# Editing a nanobody against a bacterial VOC family protein

How does a nanobody grip a surface of β-strands and loops where greasy and polar side chains sit side by side? This site on a bacterial VOC family protein posed that problem: covering its methionines, isoleucines and aromatic rings also meant accommodating nearby charges and hydrogen-bonding groups. All structures and binding outcomes here were computed, and none was measured in the lab.

Target: MGAPVEWFDIMGKDGEQLKKFYSSLFGWKINSDNPMNYGVTDTDSGRGIGGGIATDEQGQPSVTIYITVKDINAKLKEIKTSGGSVLIERTVIPEMVTFAIFSDPDGNKIGLVEETECHDG

Starting nanobody: QVQLQESGGGLVQAGGSLRLSCAASGSISDFLFMGWYRQAPGKQRELVAVITDDGTNYADSVKGRFTISRDNAKNTVYLQMDSLRPEDTAVYYCNAAAGPYIGSQYWGQGTQVTVSS

Numbering runs sequentially along each chain, not by an antibody scheme. Edits were always to the binder and were made on the current lead, initially the starting nanobody.

## 1. A96S/Y101F

In CDR3, A96 grazed target M36, while Y101 rested against target W7, Y38 and Y66. Against the current lead, this variant lost heavily on predicted affinity. It had no reliable pose to inspect. The tyrosine hydroxyl may have mattered, but the added serine could equally have been responsible.

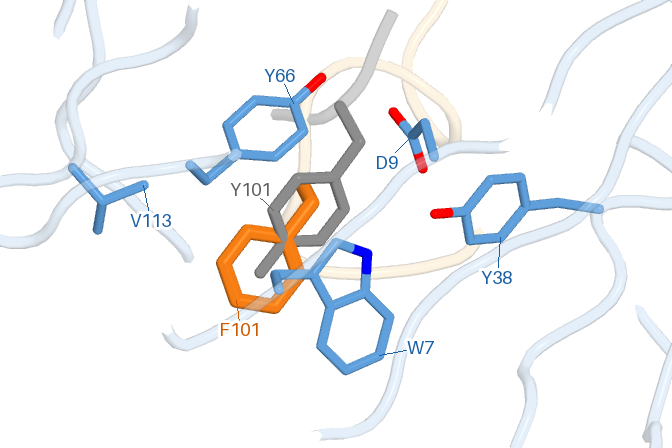
Y101F near target W7, Y38 and Y66, with the old side chain gray, the new one orange and target residues blue. Dashes in these pictures mark polar contacts in a single prediction; the description keeps to bonds found in a majority of the models.

## 2. G55Y/I102Q

G55 in CDR2 only brushed target P94. I102 in CDR3 lay against target M11 and I101, and its backbone hydrogen-bonded to target D9 and Y66. The pair was predicted to be strongly detrimental to binding, and its placement was uncertain. A polar amide may have suited those greasy neighbors poorly, though replacing a glycine with a bulky ring was also suspect.

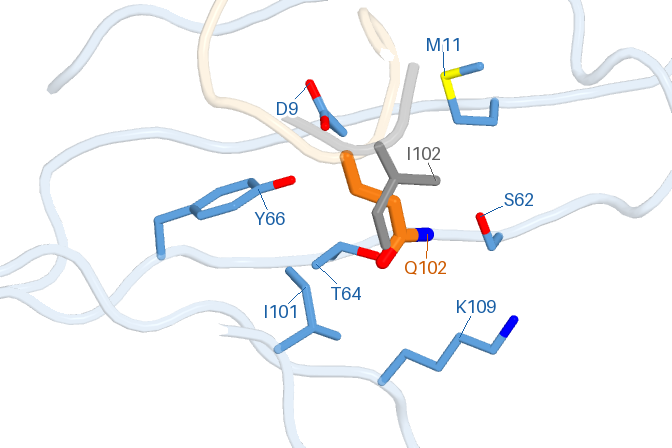
I102Q among target D9, M11, Y66 and I101.

## 3. A96V/I102R

These edits enlarged A96, at the edge of target M36, and put a charge in place of I102, beside target M11 and I101. Versus the current lead, the design was predicted to bind worse. No trustworthy pose emerged. Arginine is costly to bury, which offered a possible reason, but the valine's share was unknown.

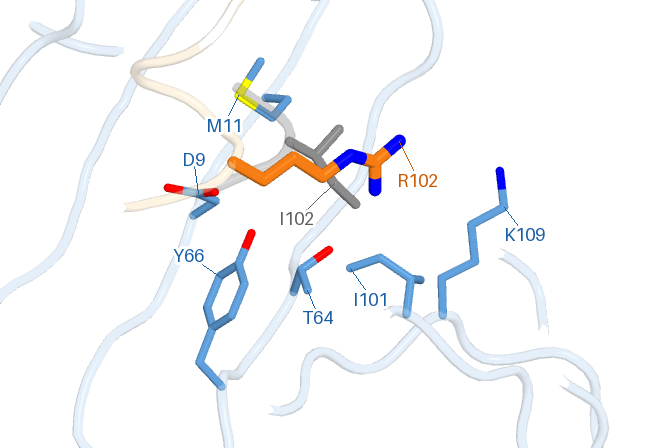
I102R with target D9, M11, Y66 and I101.

## 4. N57D/A98V

N57 in CDR2 made slight contact with target V92, and A98 in CDR3 sat on target N34 and M36. Together, the edits improved predicted binding, and this design became the current lead.

D57 leaned on target P94, while V98 kept the alanine's partners and added target P35 and Y38. Elsewhere, framework Y37 traded target I88 for T91, binder F33 left target F99, and binder E46 no longer sat near the like charge of target E89. Valine's extra methyl groups plausibly filled spare room, although neither edit was tested alone.

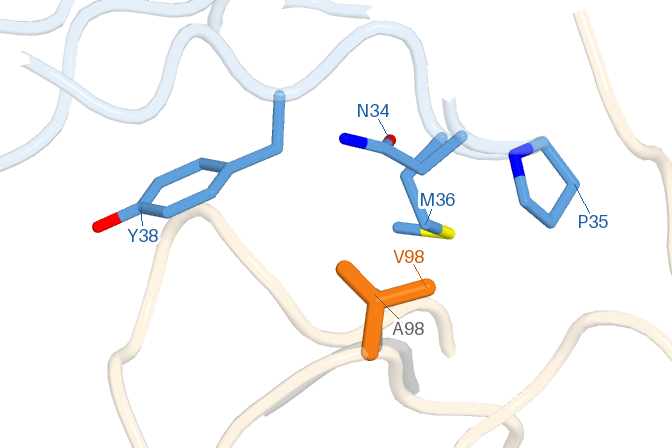
A98V against target N34, P35, M36 and Y38.

## 5. I102A/Q105M

In the current lead, I102 touched target I101 and made its backbone bonds to target D9 and Y66. Q105, also in CDR3, skimmed target M36 and F99. With both edits present, modelled binding appeared greatly diminished.

A102 kept the backbone bonds but lost target I101, while M105 settled on target F99. Binder E46 also neared target E89 again. The result suggested that those bonds were not enough without the isoleucine's bulk, though methionine may have contributed.

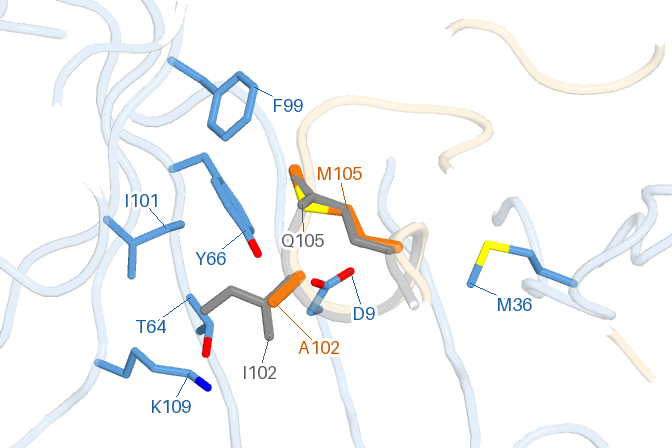
I102A and Q105M with target D9, M36, Y66, F99 and I101.

## 6. L32I/Y101H

L32 in CDR1 lay on target M96, and Y101 met the aromatic cluster of target W7, Y38 and Y66. The combination made for a worse binder in the prediction.

I32 retained its contact. H101 stayed on target W7 and Y66 and gained a hydrogen bond to W7, but both it and binder V98 lost target Y38. The smaller, more polar ring probably covered the cluster less well, although L32I could not be excluded.

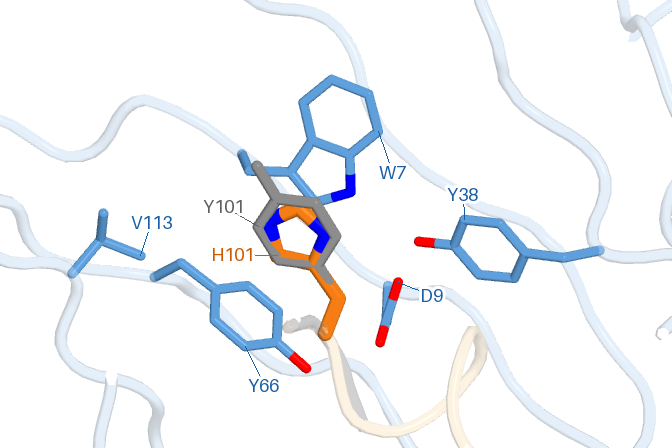
H101 replacing Y101 (Y101H) beside target W7, Y38 and Y66.

## 7. G103S

G103 in CDR3 hydrogen-bonded to target D9 through its backbone. Against the current lead, the serine variant lost by a wide margin on predicted affinity.

Yet serine kept that bond, added another to D9, and touched target M11 and Y38, so the contacts alone did not explain the loss. Perhaps there was too little room, or the loop needed backbone angles that only glycine adopts easily.

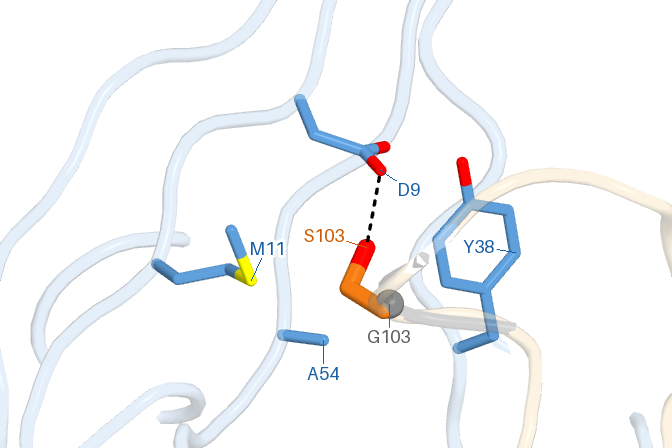
G103S near target D9, M11, Y38 and A54.

## 8. I102V

This edit removed one carbon from I102, which touched target I101 and bonded through its backbone to target D9 and Y66. It was predicted to be highly detrimental relative to the current lead.

The nanobody shifted, leaving V102 against target Y66 and F99 without those backbone bonds. Binder L47, D57 and V98 lost target T91, P94 and Y38, respectively. This single edit suggested that isoleucine's exact shape helped seat the loop, since being hydrophobic was not sufficient.

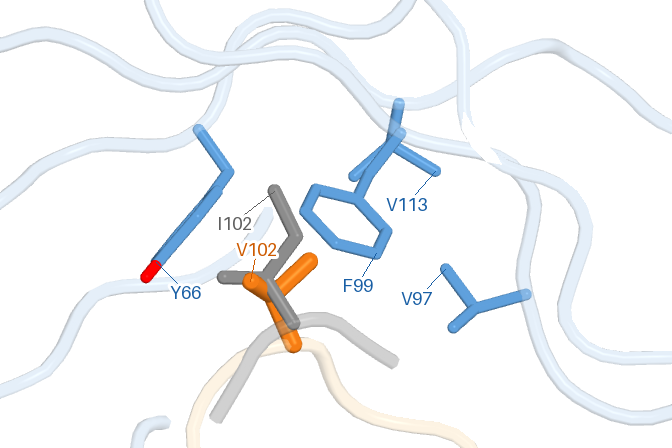
I102V with target Y66, V97, F99 and V113, the old binder laid onto the new pose.

## 9. P100G/Q105Y

P100 in CDR3 sat against target V97 and F99, while Q105 lightly touched target M36 and F99. The variant was predicted to bind far worse than the current lead and could not be placed with confidence. Glycine would remove both a nonpolar ring and a backbone restraint, but the larger tyrosine might also have interfered.

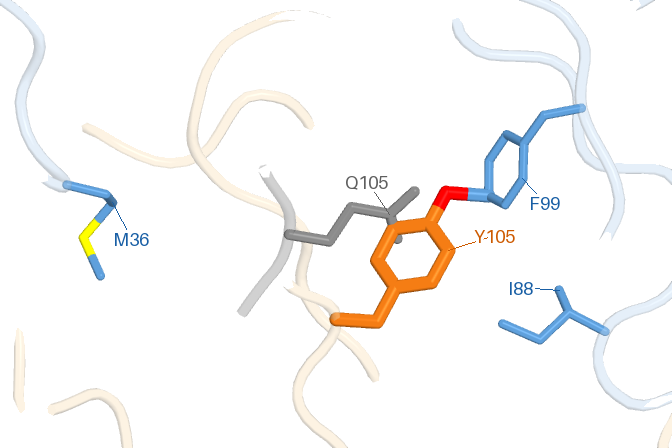
Q105Y near target M36, I88 and F99.

## 10. F33I/Y106V

F33 in CDR1 rested on target I93, and Y106 in CDR3 on target M36 and E57. These edits improved computed binding and were carried forward as the current lead.

I33 touched target I93 and M96, while V106 kept both of the tyrosine's partners. Framework R45 gained a backbone-to-backbone hydrogen bond with target L87, although binder E46 again approached target E89. Smaller side chains may have let the nanobody settle differently, but this design could not separate the edits.

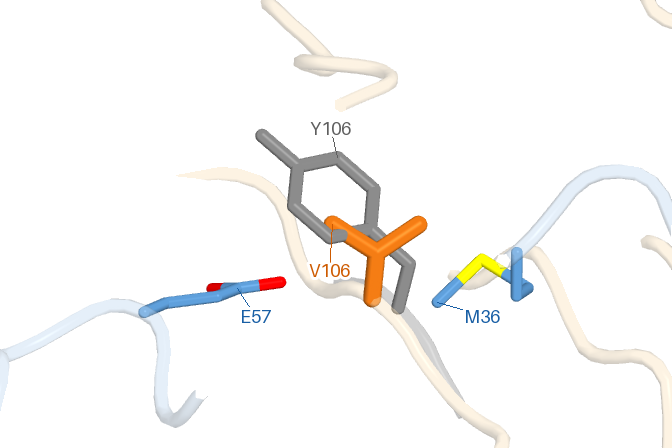
Y106V beside target M36 and E57.

## 11. L32A/D57T

L32 now only grazed target M96, and binder D57 lay against target P94. In the presence of these edits, predicted binding appeared diminished.

A32 still grazed M96, T57 still met P94, and framework Q44 gained a hydrogen bond to target E89. Nothing in those contacts accounted for the decline.

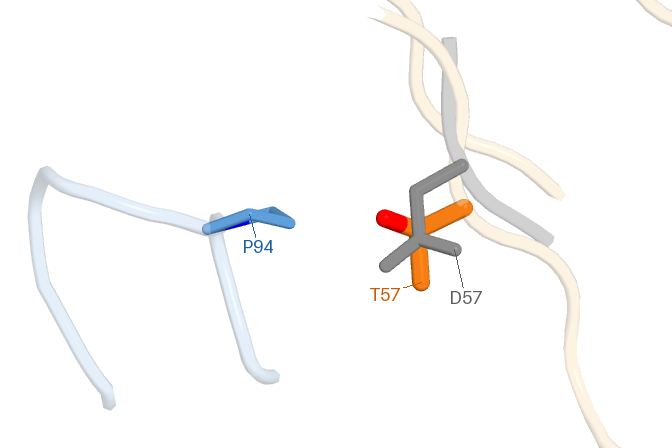
D57T next to target P94.

## 12. I33F

I33, touching target I93 and M96, was returned to phenylalanine. That made for a better predicted binder, which became the current lead.

F33 contacted only target I93, perhaps with a better fit from its broad ring. This design differed from design 4 only by Y106V, so the valine could take credit for the earlier gain, which had apparently come despite F33I.

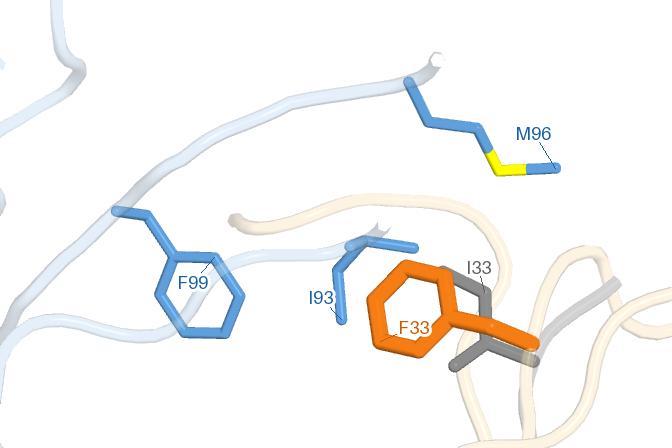
I33F with target I93, M96 and F99.

## 13. D30M/G103N

D30 in CDR1 touched target P35, and G103 made its backbone bond to target D9. Against the current lead, the variant lost badly on predicted affinity.

M30 stayed on P35. N103 hydrogen-bonded to target D9 and Y66 and pressed against target M11 and Y38, but the glycine's backbone bond was gone. The pose moved, and framework Y37 and Q44 lost contacts with target T91, V86 and E89. Given the serine result, G103N was the likelier cause.

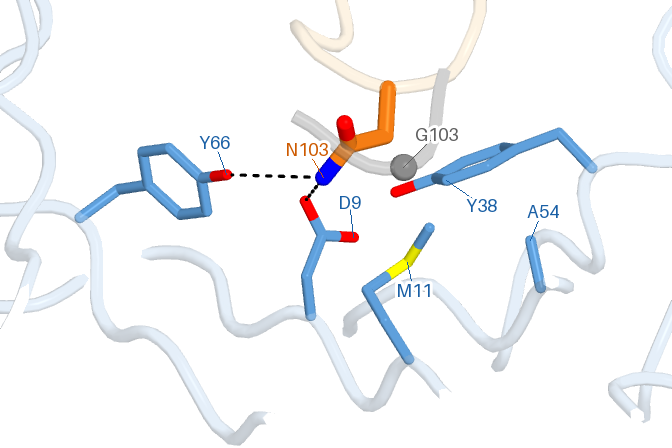
G103N among target D9, M11, Y38 and Y66.

## 14. G103E

Here G103, backbone-bonded to target D9, alone became glutamate. The edit was predicted to be severely detrimental to binding.

E103 formed a salt bridge with target K109 and lay against target D9, M11 and Y38. Its backbone bond disappeared, as did one between framework R45 and target E89. A carboxylate beside D9 may have added repulsion, but the neutral replacements pointed to a broader problem of space or loop geometry.

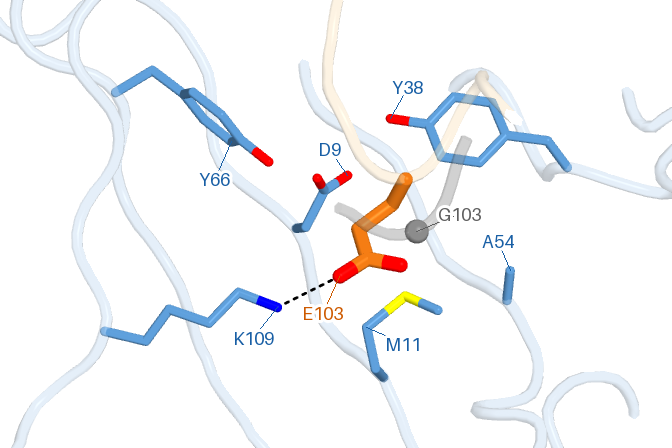
G103E with target D9, M11, Y38 and K109.

## 15. F31W/G103A

F31 in CDR1 covered target P35 and M36, while G103 bonded to target D9. Versus the current lead, this design was expected to bind much worse.

W31 kept both partners. A103 met target M11 and Y38 but lost the D9 bond, and the nanobody shifted. Even a methyl group seemed too much at 103, although the tryptophan's effect was not isolated.

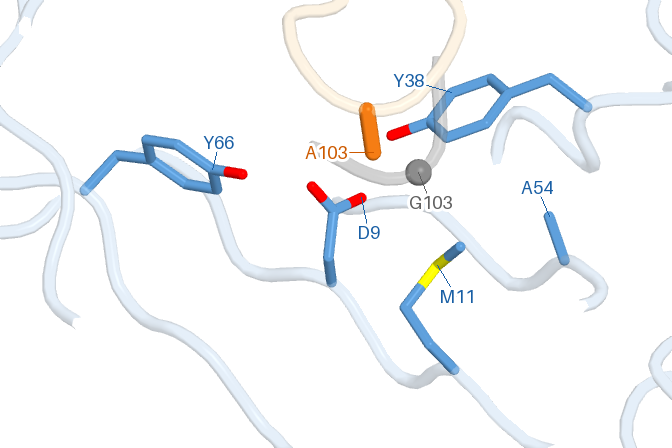
G103A near target D9, M11, Y38 and A54.

## 16. F31L/D57E

F31 lay across target P35 and M36, and binder D57 against target P94. The two edits sharply impaired predicted binding.

L31 kept P35 but lost M36. Binder E57 reached target V92 as well as P94, while binder T52 left target M96. Losing the ring's contact with methionine was a plausible cause, though the longer acid might also have unsettled CDR2.

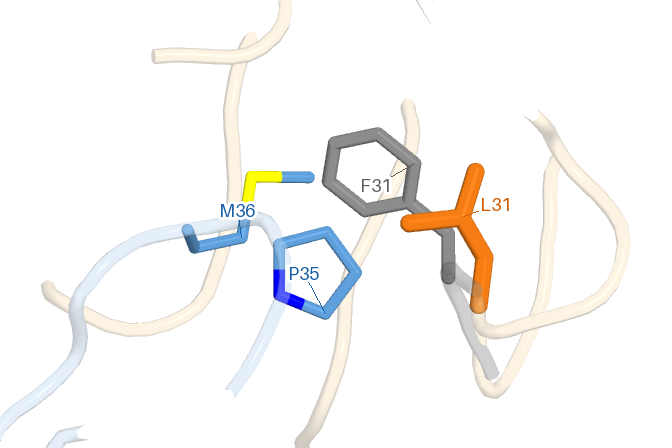
F31L against target P35 and M36.

## What this target wants

Design 12 was the best overall. It carried N57D/A98V/Y106V, had a confidently modelled interface, and was predicted to bind far better than the start.

Final nanobody: QVQLQESGGGLVQAGGSLRLSCAASGSISDFLFMGWYRQAPGKQRELVAVITDDGTDYADSVKGRFTISRDNAKNTVYLQMDSLRPEDTAVYYCNAAVGPYIGSQVWGQGTQVTVSS

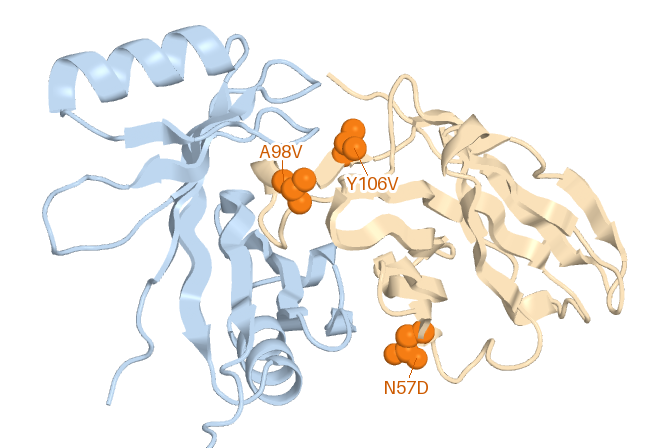
The final complex, with the target pale blue, the binder pale orange and the side chains that differ from the start as orange spheres.

The predictions favored an interface centered on CDR3. The clearest preferences were binder I102, against target M11 and I101, and G103, with the backbone of this pair bonding to target D9 and Y66. Paired edits also supported keeping binder P100 on target V97 and F99, and Y101 in the target's aromatic cluster.

Around target M36, the predictions favored compact valine at binder 106, and at 98 when combined with D57 beside target P94. Phenylalanine was preferred at binder 33, on target I93, and less certainly at 31, over target P35 and M36. Framework residues added contacts along target V86 to T91 but were never edited.

The edits to avoid were any side chain at 103 and smaller or polar replacements at 102. A new hydrogen bond or salt bridge did not make up for disturbing that loop in any of these predictions.